# Binding the sheet and helices of a DUF493 domain

The chemical problem at this site is to cover a hydrophobic patch that lies among charged side chains. The target, a DUF493 domain-containing protein from a Gammaproteobacteria bacterium, presents isoleucine, valine and tyrosine on its strands, with lysines and arginines close by and a helical flank to one side. All structures here are computed, and every statement about binding rests on calculation rather than experiment.

Target sequence: MVFNVFNFKGTAMADEPQSLDEPRLQRLAEMLDQQTTWPADYLFKFIVPVNEADEVKALFLNEALTMRESRTGKYVSVSVNQRVASSAEVVAFYRSAAKIKGLISL

Starting binder, an 82-residue minibinder: DYKELFKKYKKKLKKFLKEIEKYKEKEESSDDDEEDESLERLEFIADIYKDELEEGMVPEDNPPRFFEKISEILNDLIKELK

Binder helix 2 lies across the strands, where its F44 packs against target I47, Y75 and the surrounding residues. Binder helix 3 reaches the target's helices and C-terminus. Below, target residues are labelled as such, and all others belong to the binder. Each design is made from the running best and compared with it.

## Helix 2 and the neighboring loops

With E52→K and E60→D, the design is expected to be a much weaker binder than the start. E52 forms a salt bridge with target K45, while E60 has no lasting contact, and the variant has no reliable pose. Placing lysine opposite lysine is the likely cause, though the edits are not tested separately.

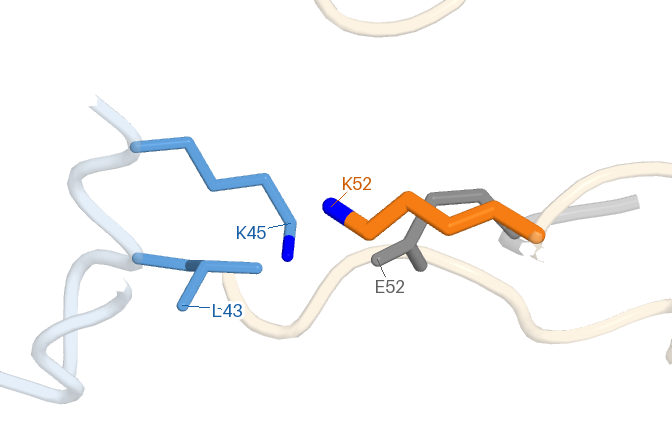
E52→K near target L43 and K45, with the variant laid onto the earlier pose, the old side chain gray, the new one orange and target residues blue. Here and below, any dashes link polar atoms that lie close in one sampled model; the discussion ignores those that don't recur across predictions.

E34→K and R41→V together are expected to help. Loop position 34 stays clear of the target. R41 packs against target Y75 and I104, and valine keeps only Y75. The binder shifts, bringing I45 onto target I47 and S38 and L42 to target F8, while F66 leaves target K45. A compact, uncharged side chain may sit better beside the tyrosine ring. Both edits enter the running best.

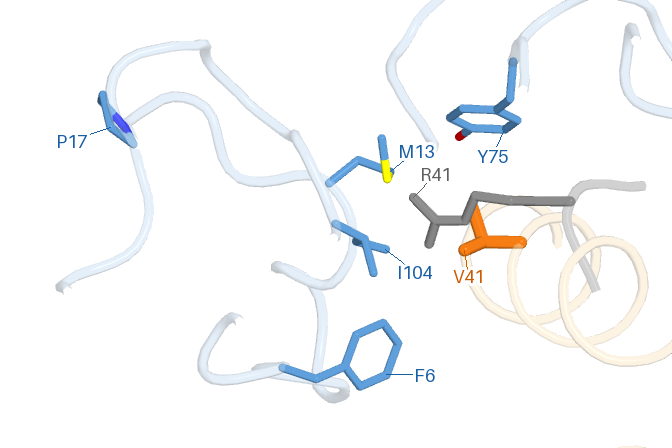
R41→V with target F6, Y75 and I104.

Combining E40→H, L42→V and I48→Q is expected to hurt badly, and no dependable pose emerges. In the running best, E40 hydrogen-bonds to target S70 and T72, L42 rests on target F8, and I48 covers target K45 and I47. Histidine may be unable to reproduce the carboxylate's bonds, and glutamine brings a polar group to a hydrophobic spot.

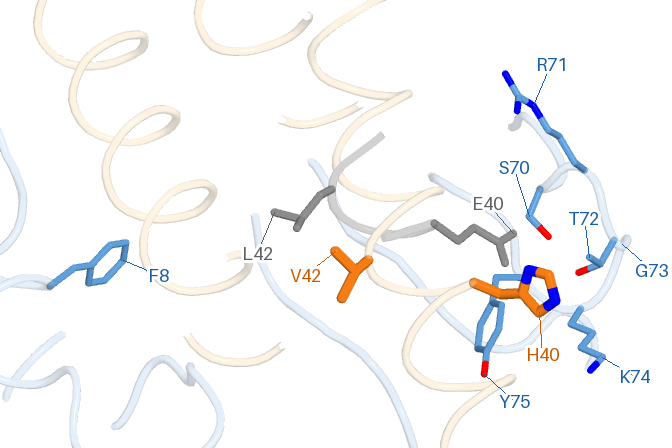
E40→H and L42→V with target F8, S70, T72 and Y75.

A design carrying E37→M and P59→L is expected to be a weaker binder. Methionine packs against target Y75, which E37 only grazes, but leucine loses the proline's contact with target L43. The pose moves, and R65 lets go of target L32 and T36. Proline may help hold the loop before helix 3 in shape.

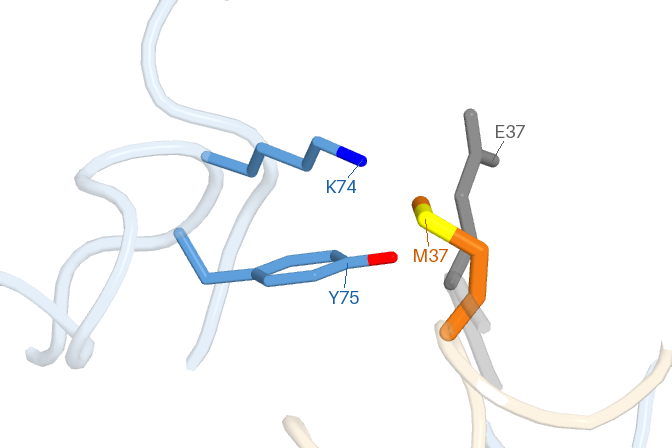
E37→M beside target K74 and Y75.

The pair E37→R and E40→Q is expected to weaken binding sharply, leaving the binder without a well-defined placement. E37 lies near target K74, and E40 bonds to the loop carrying target S70 and T72. Replacing these acids with a base and an amide plausibly spoils the charge match with this lysine- and arginine-bearing loop.

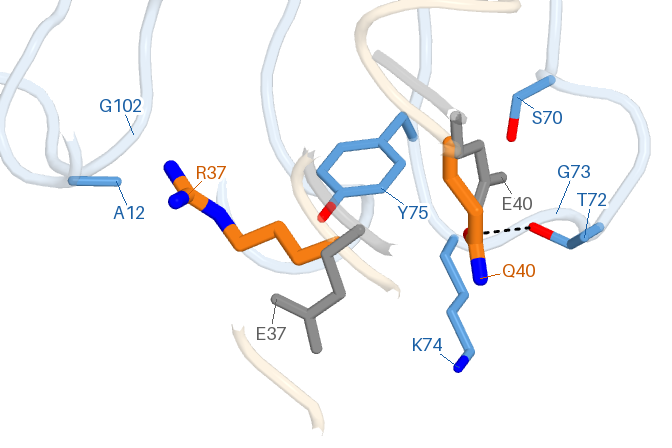
E40→Q and E37→R with target S70, T72, K74 and Y75.

E35→W, F44→Y and R65→Y give what is expected to be a far weaker binder, with no trustworthy pose. E35 only brushes target F8, and R65 lies against the helical flank. F44 is enclosed by target I47, R68, E69, S70, Y75, V76 and S77, so an added hydroxyl may find no room, although this combination cannot establish that.

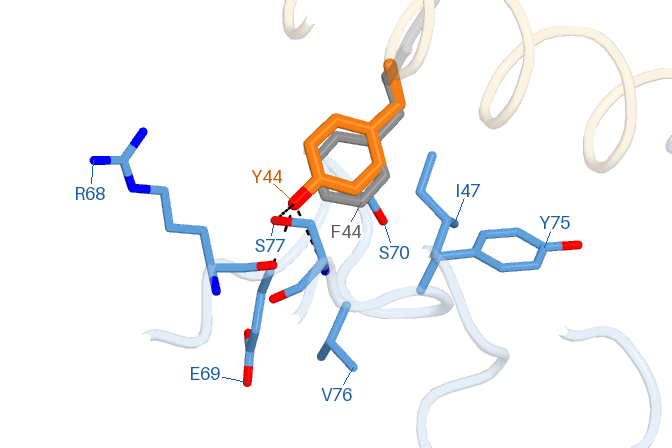
F44→Y among target I47, R68, S70, Y75 and S77.

Introducing E37→P, L42→K and D47→V is expected to do serious harm. The modelled pose again becomes uncertain. Proline could distort the start of helix 2, lysine puts a charge where L42 meets target F8, and valine removes an acid loosely adjacent to target R68. Any of these could contribute.

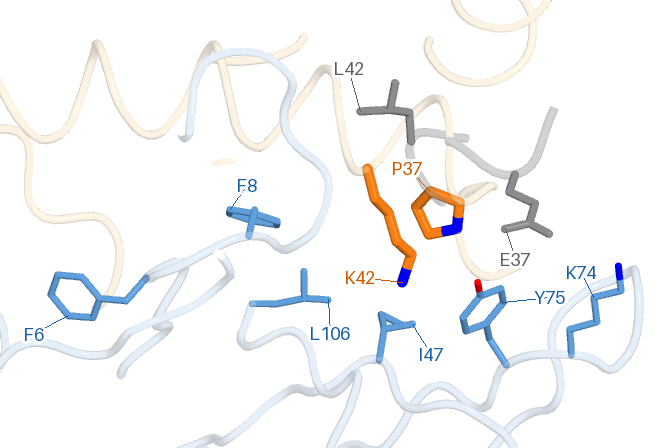
L42→K and E37→P with target F8, K74 and Y75.

## The helical flank and the edges of the sheet

With D61→T, N62→Q and R65→Y, the design is expected to be a stronger binder. The loop edits give up only glancing contacts. Tyrosine keeps the arginine's packing against target M31, L32 and Y42, and trades its hydrogen bond to target T36 for packing and a backbone hydrogen bond with target Q35. An aromatic ring plausibly suits this largely nonpolar surface, and the earlier loss with R65→Y probably reflects its companion edits. All three edits are carried forward.

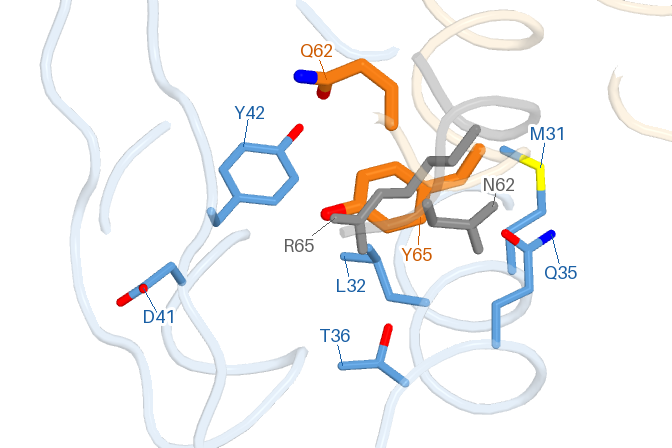
R65→Y and N62→Q with target M31, L32, Q35, T36, D41 and Y42.

E40→D, I48→V and E80→V are expected to leave binding about the same. The shorter aspartate still hydrogen-bonds to target T72 but no longer reaches target S70. V48 keeps target K45 while losing target I47 and L106, and V80 gains packing on target F8. Shortening these side chains without changing their character seems tolerable, though gains and losses may cancel. The running best stands.

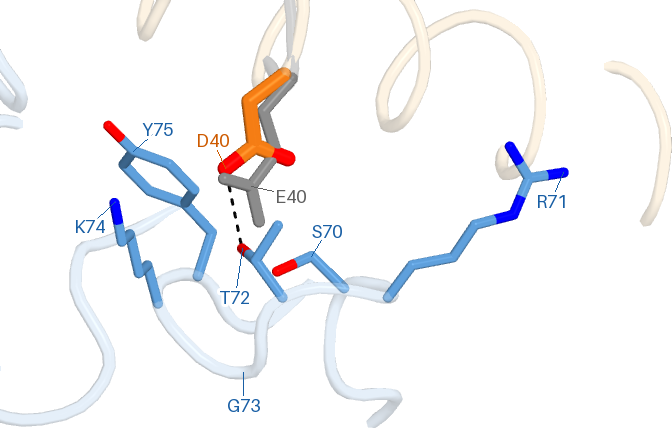
E40→D with target S70, T72 and Y75.

The combination of E37→Q, V41→I and L77→R is expected to hurt greatly. Q37 remains marginal, and I41 keeps target Y75 but loses target F6. L77 also packs on that phenylalanine, whereas arginine merely skims target N7. The binder shifts and Y65 parts from target Q35, so losing hydrophobic contact at one end may unsettle the other.

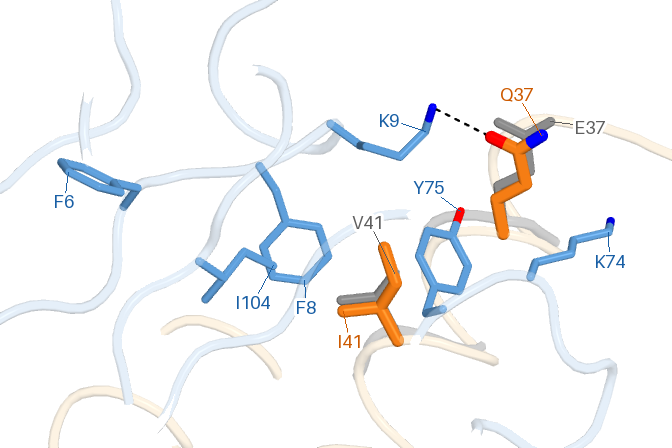
V41→I and E37→Q with target F6, K74 and Y75.

E43→W, I48→D and K69→W are expected to produce a much weaker binder, for which no convincing pose is found. E43 lies loosely beside target R71, I48 packs on target K45, I47 and L106, and K69 hydrogen-bonds to target Y42. Burying aspartate against nonpolar residues is probably costly, and the tryptophans may add crowding.

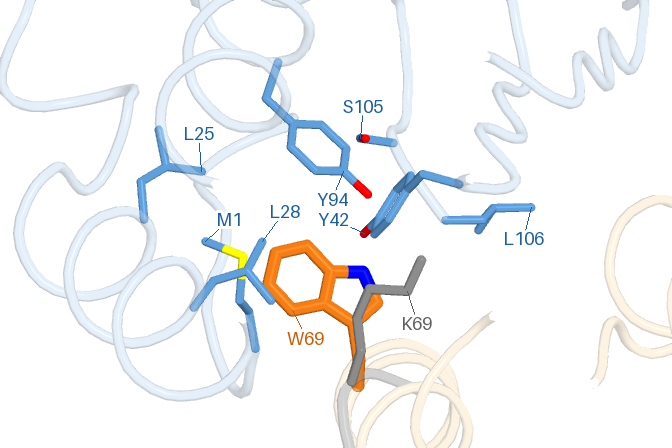
K69→W with target L28, Y42, Y94 and L106.

## Helix 3 and the target's termini

Pairing I48→V with I73→F is expected to make little difference. Valine touches only target L106. Phenylalanine keeps the isoleucine's contact with L106 and exchanges target F3 for target Q18, S19 and I104. The pose shifts, costing E40 its bond to the backbone of target T72 and F44 its packing on target R68, which may offset the ring's wider reach. Neither edit is kept.

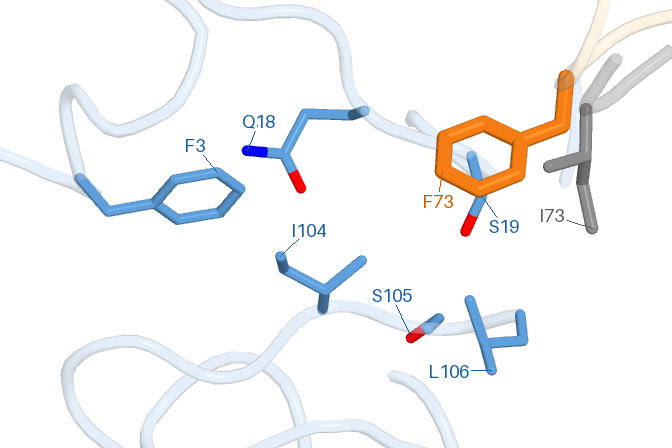
I73→F with target F3, Q18, S19, I104 and L106.

I73→P with E80→S is expected to hurt. Proline contacts target M1 and F3 but loses target L106, and K69 no longer bonds to target Y42. Serine gives up only faint contacts with target F6 and F8. Proline cannot donate a backbone hydrogen bond, so disruption of helix 3 is a reasonable explanation.

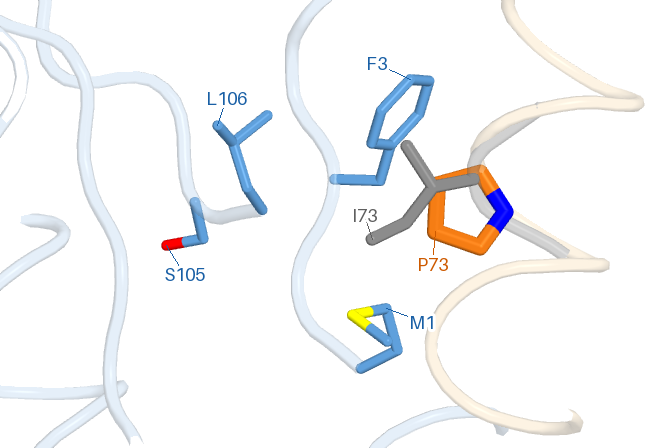
I73→P with target M1, F3 and L106.

A design with D47→E and E72→D is expected to bind about as well as the running best, which stays in place. The longer E47 forms a salt bridge with target R68, position 72 remains at the fringe of target R24, and I73 loses target F3. The added ion pair brings no evident net benefit, perhaps because water competes for it.

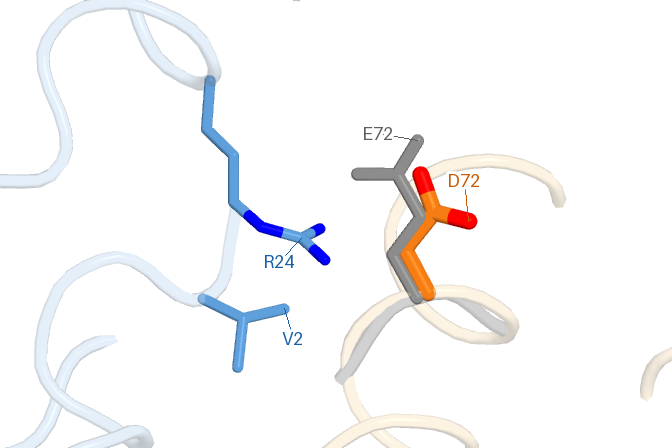
E72→D with target V2 and R24.

E72→D and E80→Y are expected to yield a stronger binder. Here D72 packs against target R24 and forms a salt bridge with it. E68 also pairs with target R27, Y65 reaches target L28, and I48 meets target R68. Y80 has no persistent contact, and E72→D gave no gain alongside D47→E, so the contacts do not settle which edit is responsible. Both join the running best.

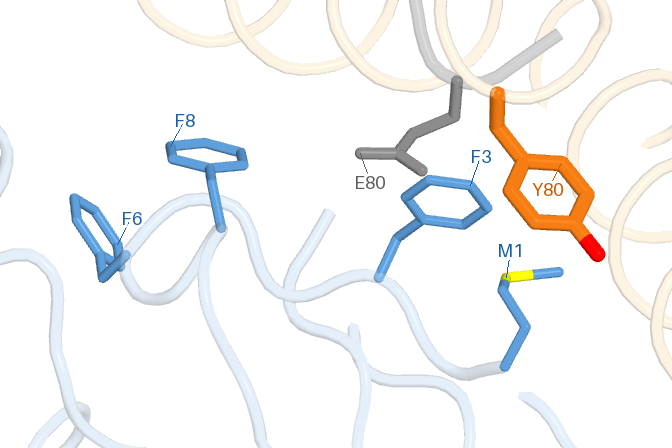
E80→Y with target M1, F3, F6 and F8.

## The contacts along both helices

Together, E37→Q, S38→A and L42→M are expected to hurt severely. E37 now hydrogen-bonds to target Y75, which glutamine hardly reaches. Positions 38 and 42 have no stable contact before or after. The pose shifts, separating I48 from target R68 and loosening Y65 from target L32 and Q35. The lost hydrogen bond may matter, but the local changes do not fully explain so large a drop.

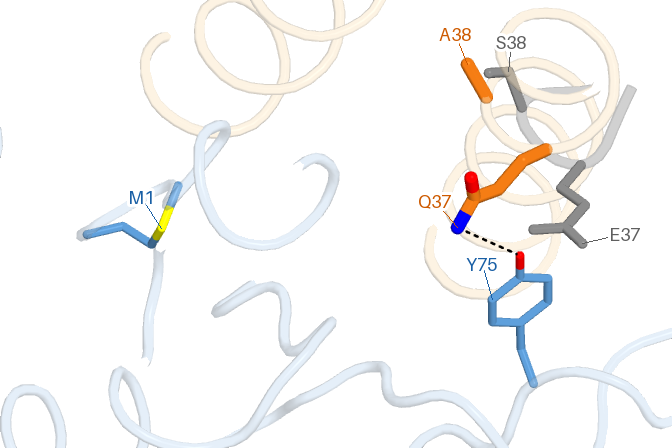
E37→Q and S38→A with target M1 and Y75.

The design with I48→F and L77→N is expected to be a far weaker binder. Phenylalanine keeps target K45 but swaps target I47 and R68 for target L106, while asparagine abandons the leucine's packing on target F3. In the shifted pose, Y49 and K69 gain contacts, but Y65 loses target Q35. The ring may be too bulky for the sheet, or the polar residue at 77 may be at fault.

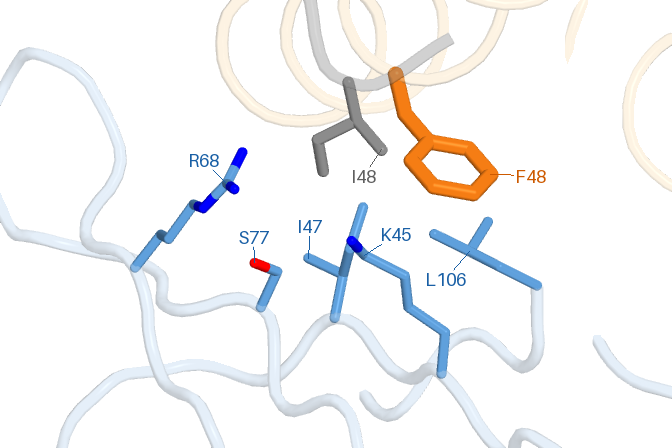
I48→F with target K45, I47, R68 and L106.

E52→D and E68→G are expected to weaken binding. Aspartate preserves the salt bridge to target K45. Glycine removes E68's packing on target R27 and M31 and its salt bridge to R27, and D72 also loses its bridge to target R24. Glycine is the likelier cause, since it also tends to destabilize helices.

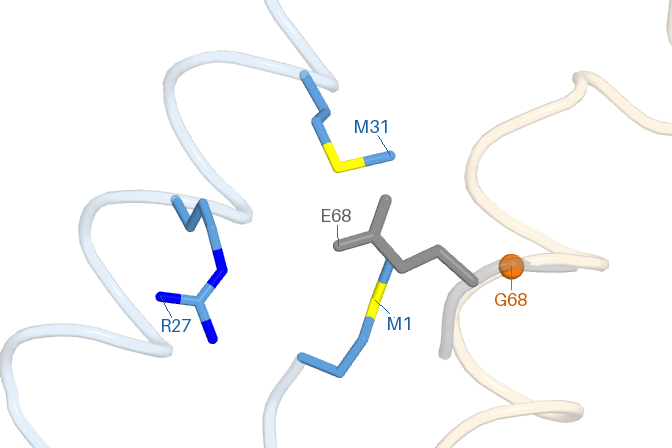
E68→G with target R27 and M31.

## What the site asks of a binder

The best design overall carries E34→K, R41→V, D61→T, N62→Q, R65→Y, E72→D and E80→Y. It has a confidently predicted interface and is expected to be a much stronger binder than the start.

Its sequence: DYKELFKKYKKKLKKFLKEIEKYKEKEESSDDDKEDESLEVLEFIADIYKDELEEGMVPETQPPYFFEKISDILNDLIKYLK

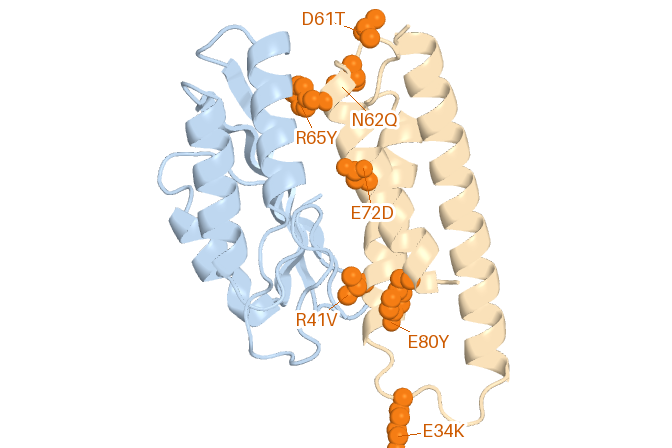
The whole final complex, with the target pale blue, the binder pale orange and side chains that differ from the start as orange spheres.

The predictions favor a hydrophobic center on helix 2: phenylalanine at 44 against the strands, valine at 41 on target Y75, and branched aliphatic residues at 45 and 48 near target I47. On helix 3, they favor tyrosine at 65 against target L28, M31, L32, Q35 and Y42, and hydrophobic residues at 73 and 77 for target L106 and F3.

Around these, the favored side chains are acidic. E37 bonds to target Y75, and E40 to target S70 and T72. E43, D51 and E52 pair with target R71, R68 and K45, respectively, while E68 meets target R27, and D72 and D76 meet target R24.

Because the edits come in combinations, the cautions for single positions are inferences. The predictions argue against removing the acids at 37 and 40, reversing the charge at 52, placing polar side chains at 48 or 77, enlarging 44 or 48, and putting proline or glycine into the contacting stretches of the helices.